Nanobody substitutions against an Hsp90 activator

The target is the heat shock protein Hsp90 activator of Acidomonas methanolica, or possibly one domain of it.

Target sequence: MHERSATILIKAPHTVVWDALTSPSQIERYFFGTKLTTDWLIDSPMTFRGDYQGKTYEDRGTVLTFDPPTGLSYSYWSSFSGTEDLPATRLIIRYVLERFLHELNR

Starting nanobody, numbered sequentially along the chain: QVQLQESGGGLVQAGGSLRLSCAASGRTPNILAMGWFRKAPGKEREFVAAISLIDDITYYADSVKGRFAFSRDNAKNTVYLQMNSLKPEDTAVYYCVASPLGGIGDSGGNPLVYWGQGTQVTVSS

Predicted structure:
């Protein structure tokens, strides 16, 4: 079985980036009104609902890992992909937040 | 860091067309969204268009819908903005933007946006 995945390495302050990745209200602001519903529990569902060109849509995911504030991953299926929502048609999206070395006084 | 290099700006008569290009170079981290903003003298910076690199869904500001078209080259980290039926009010410096987060919305709020240096588009009479 092959996986389709993207791993994103982020070099930025963890708190700000973590909020942008995990907060439904932050996602709604930068992602054209998309509403995320999730409890961030492993194996629980995620839904991304919105309106595109006057029609509502629902993309779906499943939480795979959740290690605040440094990493998370989930499977993702886009309703715009032209595919059925099956394990083989989902993407794996991983975020890994690298630490910044500012000063010794962190 | 991601470096974004815009090209294709210039001077054009109203009704004309230009095609802007933006290439990511140097360090090539995974980027999940790209877009264009513009800044005209005396106005605030304005969202123009964005694309999700997950599913290629595109978003446009109302002022450019039907006239501008976003596309990308799958073999390269390069996106294009085809600008047709240009008007004097489209005159601005156009900035390519990119983000490792999944969206670059017109409401702001994305804390991780990389900006290009900008390319001037001038639409005369």
């Amino acid at each position: 079985m092959h996986e389709r995945s993207a791993t994103i390495l982020i070099k930025a302050p963890h708190t700000v980036v973590w909020d942008a990745l995990t907060s439904p209200s932050q996602i709604e602001r930068y992602f054209f009104g998309t509403k995320l519903t999730t409890d961030w529990l492993i194996d629980s569902p995620m839904t991304f609902r919105g309106d595109y060109q006057g029609k509502t849509y629902e993309d779906r995911g499943t939480v795979l890992t959740f290690d605040p504030p440094t990493g998370l991953s989930y499977s993702y299926w886009s309703s715009f992909s032209g595919t059925e929502d099956l394990p083989a048609t989902r993407l794996i999206i991983r975020y890994v937040l690298e630490r910044f070395l500012h000063e010794l006084n962190r | 860091q991601v470096q974004l290099q815009e090209s294709g700006g210039g001077l054009v008569q109203a009704g004309g067309s230009l095609r802007l290009s933006c290439a990511a170079s140097g360090r090539t981290p995974n980027i999940l969204a790209m877009g264009w903003f513009r800044k005209a003298p005396g106005k605030e910076r304005e969202f123009v268009a964005a694309i999700s690199l997950i599913d290629d869904i595109t978003y446009y500001a109302d002022s450019v819908k039907g006239r501008f078209a976003f596309s990308r080259d799958n073999a390269k980290n390069t996106v294009y903005l085809q600008m047709n039926s240009l008007k004097p009010e489209d005159t601005a410096v156009y900035y390519c933007v990119a983000s490792p987060l999944g969206g670059i919305g017109d409401s702001g709020g994305n804390p991780l946006v990389y900006w290009g240096q900008g390319t001037q588009v001038t639409v005369s009479s």

All structures and outcomes described here are model predictions, and none comes from an experiment.

What happens when the starting nanobody, our first template, takes I57Y in CDR2 and L101F in CDR3?

Result: The candidate ranks far lower, and the template stays. Originally, binder I57 lies against target Y52 and F80, while binder L101 nestles among target L21, Y30 and Y95. With both rings introduced, the nanobody can no longer be placed reliably. One or both may be too bulky, but the pair does not reveal which.

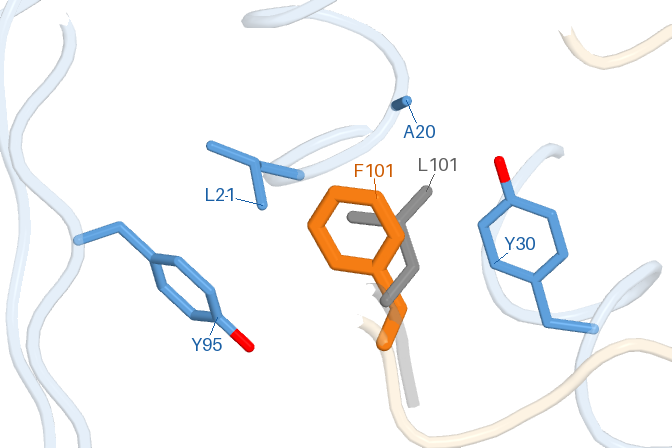
L101F beside target L21, Y30 and Y95, with the old side chain gray, the new one orange and target residues blue. These views use one predicted model apiece and draw its polar contacts as dashes; some don't hold up in repeat predictions, and the text doesn't count them.

How does L32S in CDR1 fare?

Result: Predicted binding is greatly reduced, so leucine stays. Binder L32 rests against I8 and I93, two hydrophobic strand residues of the target, whereas the serine candidate has no dependable binding geometry. A small polar side chain probably cannot cover this greasy patch.

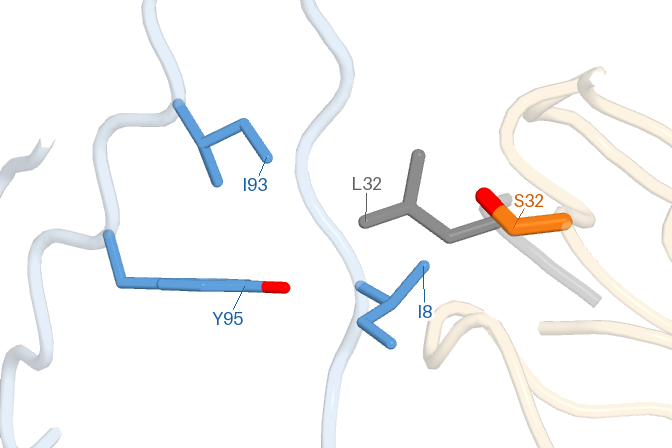
L32S near target I8, I93 and Y95.

What about Y59V in CDR2 together with I104W in CDR3?

Result: The pair scores far below the template and is dropped. Binder Y59 contacts the rings of target F32 and Y52, and binder I104 forms a main-chain hydrogen bond with target Y30. The candidate's placement is too uncertain to show new contacts. Lost aromatic surface at 59 or crowding at 104 could each be responsible.

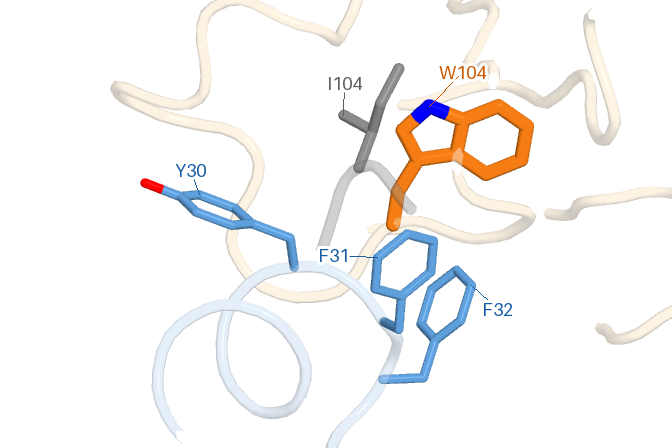
I104W near target Y30, F31 and F32.

What does I57R in CDR2 do?

Result: Predicted affinity is higher, and this candidate becomes the template. The arginine keeps the isoleucine's contacts with target Y52 and F80, reaches target Y57 as well, and forms a salt bridge with target D59. Arginine seems to suit this site because its long chain can lie along aromatic rings while its positive tip meets the acid.

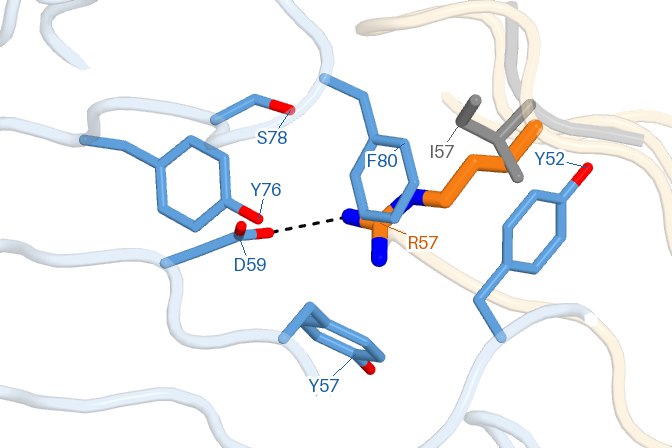
I57R among target Y52, Y57, D59 and F80.

How does N30M in CDR1 compare?

Result: Predicted binding is essentially unchanged, and the substitution is not kept. Binder N30 hydrogen-bonds to the backbone of target T7 and touches I8, whereas methionine leans against target R4. Either the exchange is even or these contacts contribute little.

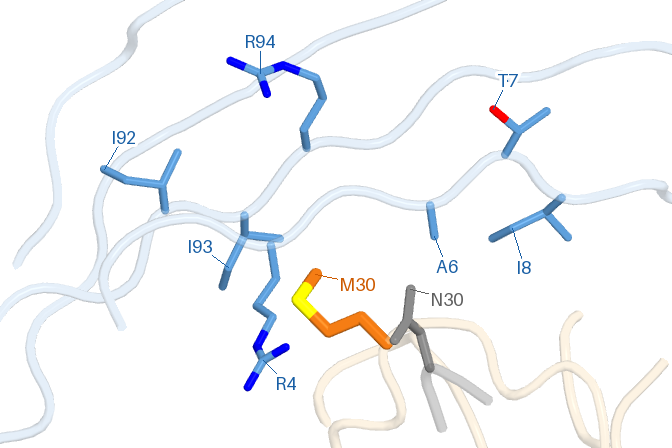
N30M near target R4, T7 and I8.

What follows from R57N in CDR2?

Result: This candidate ranks lower, so arginine remains. Asparagine still touches target Y52 and F80, but the contact with Y57 and the salt bridge to D59 disappear. Binder D55 also stops resting against target S78. Like isoleucine, asparagine is shorter and uncharged, which supports the inference that reach and positive charge give arginine its advantage.

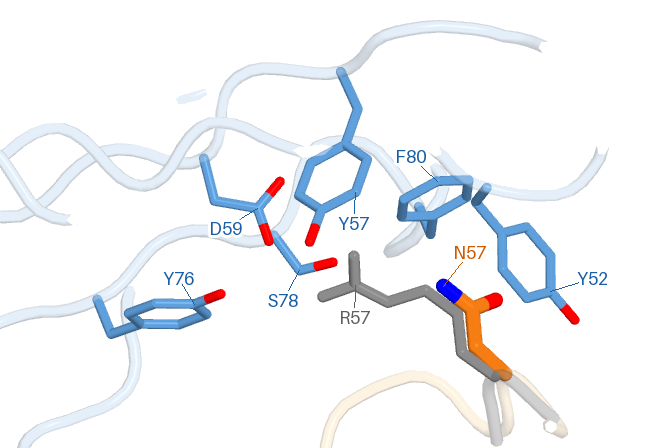
R57N among target Y52, Y57, D59 and F80.

How do N30I in CDR1 and G102D in CDR3 fare together?

Result: They score below the template and are discarded. Isoleucine trades the asparagine's contacts with target T7 and I8 for R4 and S5. Binder G102 only grazes target Y30, F31 and Y95, while aspartate presses against F31. Since position 30 tolerates methionine, a charge beside the aromatic ring is the likelier problem, though neither substitution is tested alone.

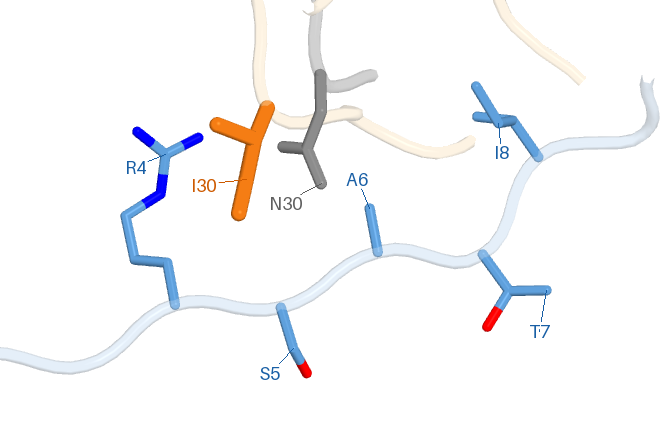
N30I beside target R4, S5, T7 and I8.

What comes of D55E in CDR2 with D106A in CDR3?

Result: Predicted affinity is about the same, and neither is adopted. Binder D55 hydrogen-bonds to target S78 and touches F80, but sits near the like-charged target D59. Glutamate instead contacts target F31 and hydrogen-bonds to T34, with a backbone hydrogen bond to S78. Binder I54 gains contacts with target F31 and I93, while neither residue at 106 has a stable partner. The rearrangement brings no net benefit.

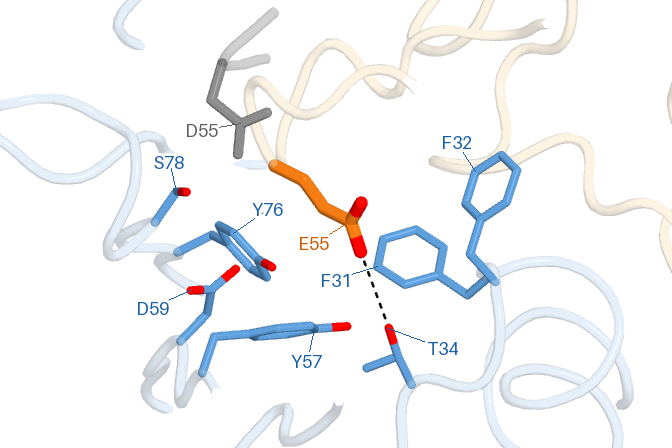
D55E near target F31, T34, D59 and S78, with the old binder superimposed on the new pose.

What is the effect of S107D in CDR3?

Result: The candidate ranks level with the template, which keeps its serine. That serine lies against target R29, and aspartate turns the contact into a salt bridge. The attraction may be offset by the cost of drawing both charges away from water, so a new ion pair need not mean a better design.

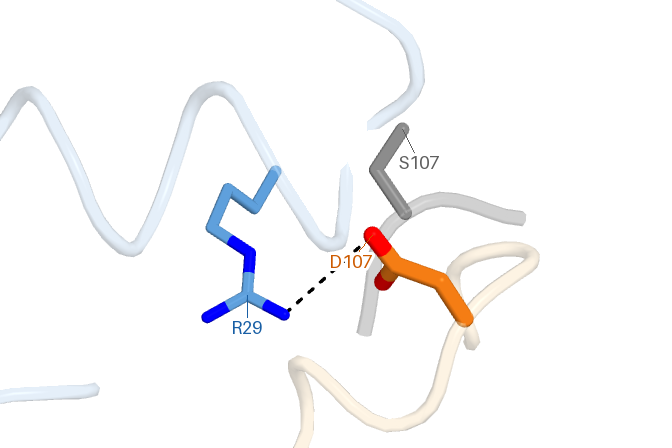
S107D next to target R29.

What happens with G103D and N110S, both in CDR3?

Result: Predicted binding is sharply reduced, and the template stands. Binder G103 just brushes target Y30 and F31, whereas aspartate lies against F31 and F32. Position 110 touches target Y30 as either asparagine or serine, but binder L101 loses its contact with that ring. An acid pushed against two phenylalanines plausibly disturbs the loop, although N110S may share the blame.

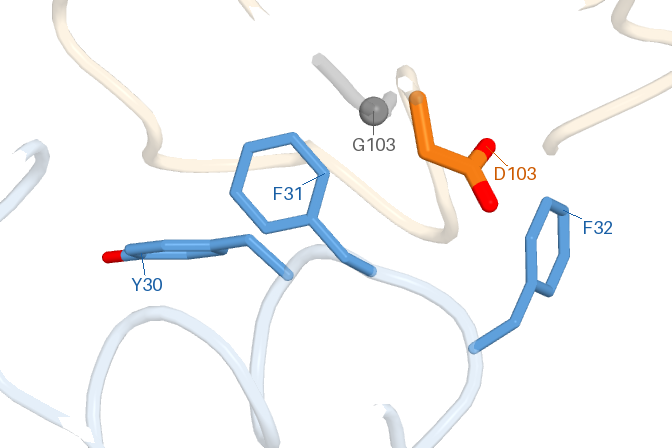
G103D beside target Y30, F31 and F32.

How does D55N in CDR2 fare alongside G105Q in CDR3?

Result: Predicted binding is improved, and both substitutions enter the template. Asparagine removes the negative charge near target D59 and exchanges the contacts with S78 and F80 for hydrogen bonding and packing with target Y76. Glutamine preserves the glycine's main-chain hydrogen bond with target Y30 and adds a side chain against F32.

Elsewhere, binder I54 reaches target I93, binder R57 hydrogen-bonds to target S79, and the backbones of binder D106 and target R29 pair up. Relieved repulsion and better coverage of F32 are both plausible causes, and their contributions cannot be separated.

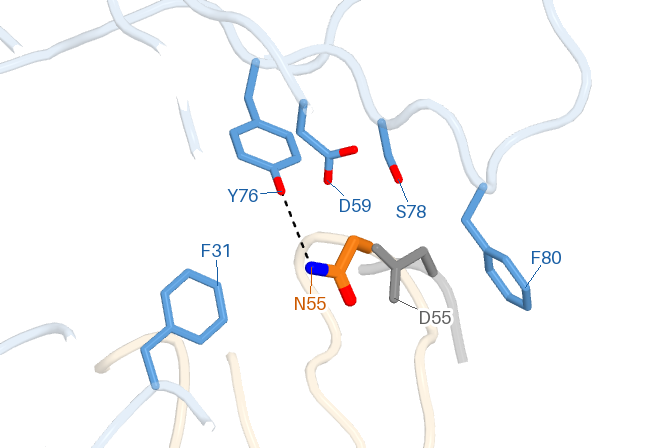
D55N among target D59, Y76, S78 and F80.

What does S52I in CDR2 do?

Result: It scores far below the template and is not retained. Serine makes only glancing contact with target F31 and F32, while isoleucine presses on both. Binder I54 gains target L91, and binder Y114 bonds to the backbone of target L9. However, binder N55 no longer lies against Y76, and the R57 bond to target S79 and D106 backbone bond to target R29 vanish. The branched side chain probably wedges the interface out of position.

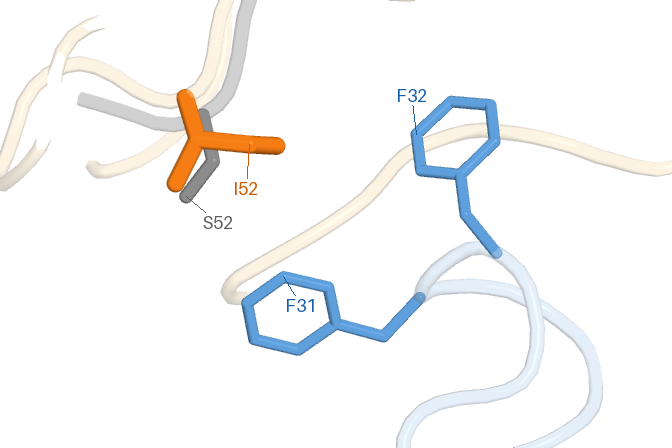
S52I against target F31 and F32.

How does N30S in CDR1 compare?

Result: The ranking hardly moves, and asparagine stays. In the current template, binder N30 merely skims target T7, and serine similarly skims A6 and T7. This position appears peripheral, with little to gain or lose from a smaller polar residue.

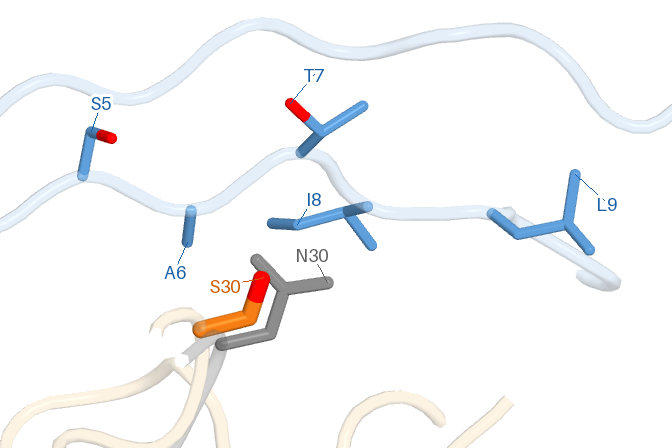
N30S near target A6 and T7.

What about G108D in CDR3?

Result: Predicted affinity is effectively unchanged, so the template is left alone. Glycine and aspartate both have only marginal contact with target R29. No salt bridge appears, suggesting that the added acid remains mostly in water.

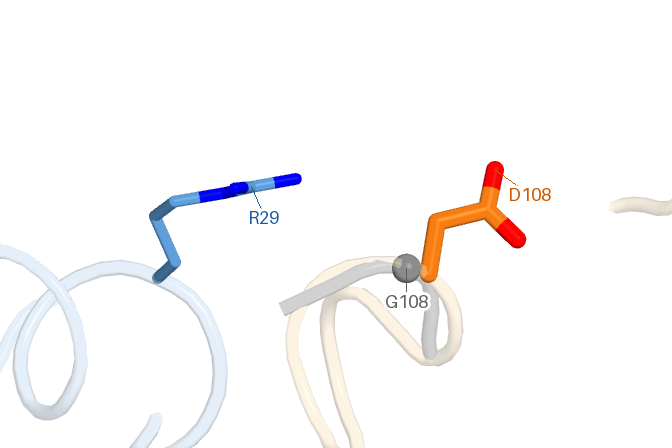
G108D near target R29.

What follows from G109L in CDR3?

Result: This candidate scores about the same as the template and is set aside. Glycine lightly brushes target Q26, R29 and Y30, while leucine settles against R29. There seems to be room for a side chain, but covering this flexible, charged residue earns no evident advantage.

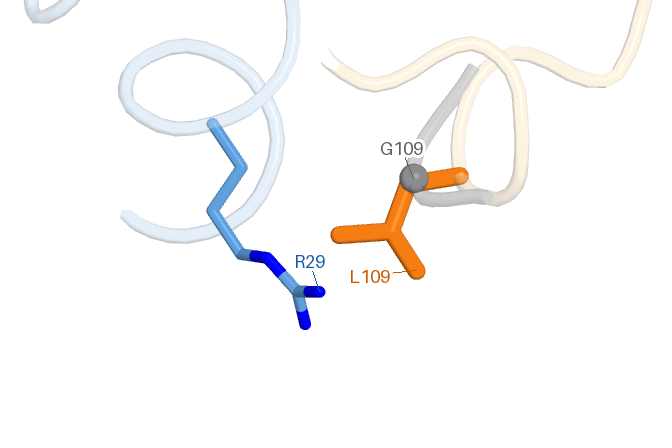
G109L beside target R29.

What is the effect of A50G in CDR2?

Result: Predicted binding is about unchanged, and alanine is retained. Removing its methyl group leaves only faint contact with target F32, but binder S52 now rests against target F31 and F32. That neighbouring contact may compensate for the loss.

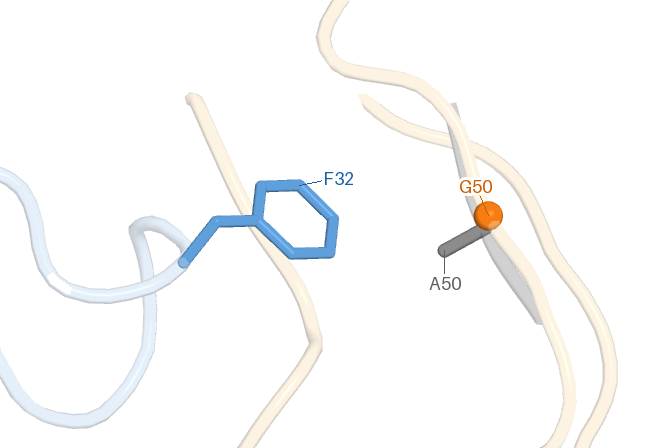
A50G next to target F32.

How do N30M in CDR1 and G103Y in CDR3 fare together?

Result: Predicted affinity is much lower, and both are dropped. Methionine meets target A6, where asparagine only skims T7. Tyrosine turns the glycine's light touch into close contact with target Y30 and F31. Meanwhile, binder L101 loses its packing with target Y30, I104 loses its main-chain bond to that residue, and N55 loses its packing with target Y76.

N30M alone makes little difference on an earlier template, so suspicion falls on G103Y. Together with the G103D candidate, this suggests that position 103 has little room for a side chain.

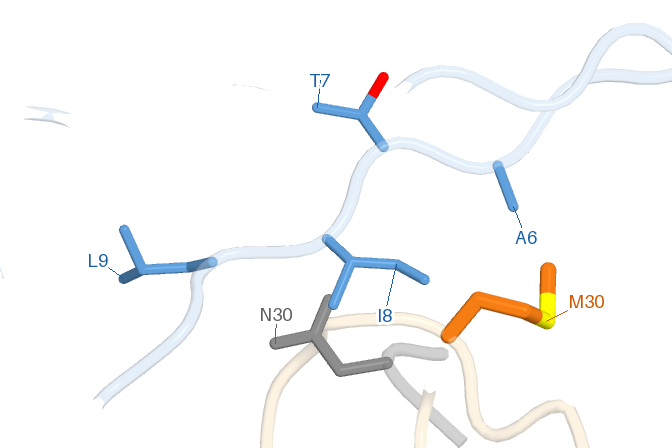
N30M near target A6 and T7.

What does P111L in CDR3 do?

Result: It ranks roughly even with the template and is not carried forward. Proline sits against V16 and A20 on a target helix, whereas leucine scarcely reaches V16. Binder Q105 loses its contacts with target Y30 and F32, and binder D106 loses its backbone bond to target R29. The contacts do not explain why these losses leave the ranking intact.

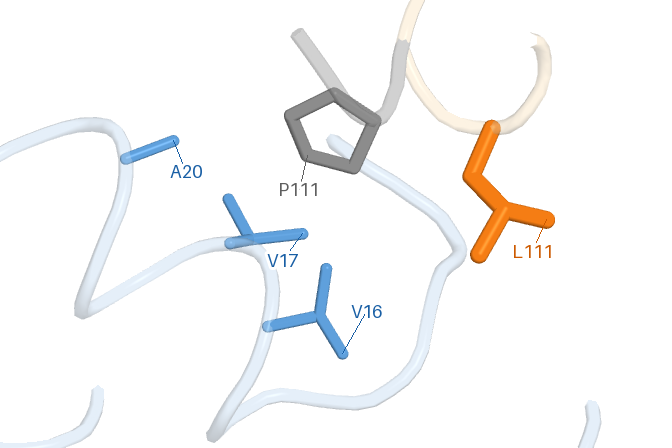
P111L near target V16, V17 and A20.

What comes of S52I with Y59I, both in CDR2?

Result: The candidate ranks far lower, and the template holds. Isoleucine at 52 again presses on target F31 and F32, which serine only grazes. At 59, isoleucine keeps the tyrosine's contact with target F32 but not with Y52. Binder R57 loses its salt bridge to target D59 and gains a hydrogen bond to target Y57. Binder N55 stops lying against target Y76 and engages D59 and F80, while binder I54 leaves target I93. S52I alone causes a large drop, so the effect of Y59I remains unclear.

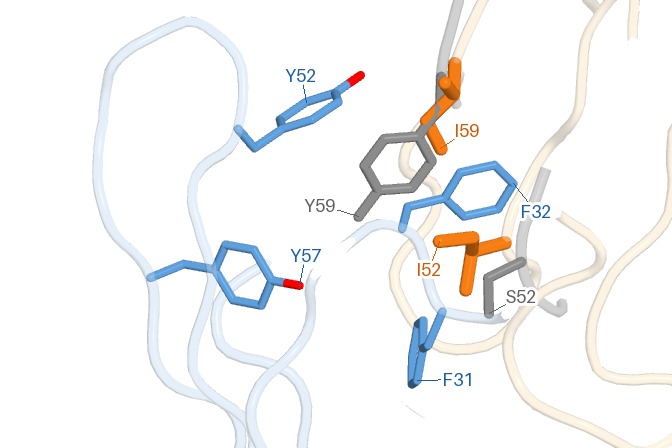
Y59I and S52I among target F31, F32, Y52 and Y57.

The best design overall carries D55N, I57R and G105Q, and it scores far above the starting nanobody, with a confidently modelled interface.

Final sequence: QVQLQESGGGLVQAGGSLRLSCAASGRTPNILAMGWFRKAPGKEREFVAAISLINDRTYYADSVKGRFAFSRDNAKNTVYLQMNSLKPEDTAVYYCVASPLGGIQDSGGNPLVYWGQGTQVTVSS

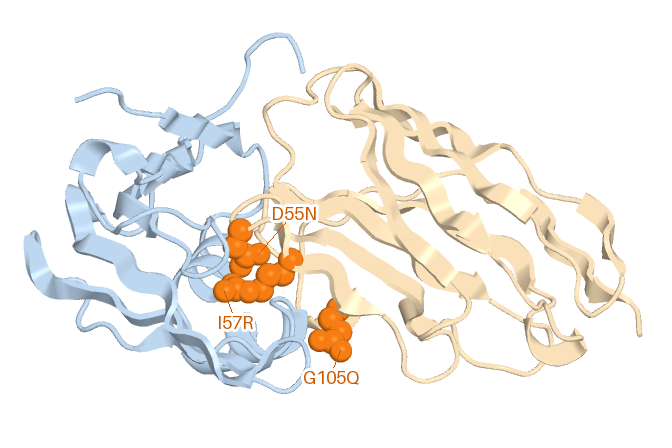
The final complex, with the target pale blue, the binder pale orange and side chains that differ from the start shown as orange spheres.

What does this target want from a binder?

In CDR2, the predictions favor a long, positive side chain at 57, where arginine lies along target Y52, Y57 and F80 and pairs with D59. Beside it, neutral N55 hydrogen-bonds to target Y76, although its benefit is seen only together with Q105. Hydrophobic I54 covers target Y76 and I93, and binder F47, A50, Y59 and Q105 surround target F32. In CDR1, leucine at 32 is strongly preferred to serine.

In CDR3, the favored design places L101 among target L21, Y30 and Y95, and P111 and L112 against the helix bearing V16, V17 and A20. Backbone hydrogen bonds join binder P100 to target Y95, I104 and Q105 to target Y30, and D106 to target R29, with which D106 also forms a salt bridge.

The predictions argue for keeping binder positions 52 and 103 small, and probably 102, as candidates that add bulk or an acid there, against target F31, rank lower. Larger rings at 57 and 101 together, or valine at 59 with tryptophan at 104, are also disfavored. Positions 30 and 107 to 109 tolerate the single substitutions tried, but offer no predicted gain.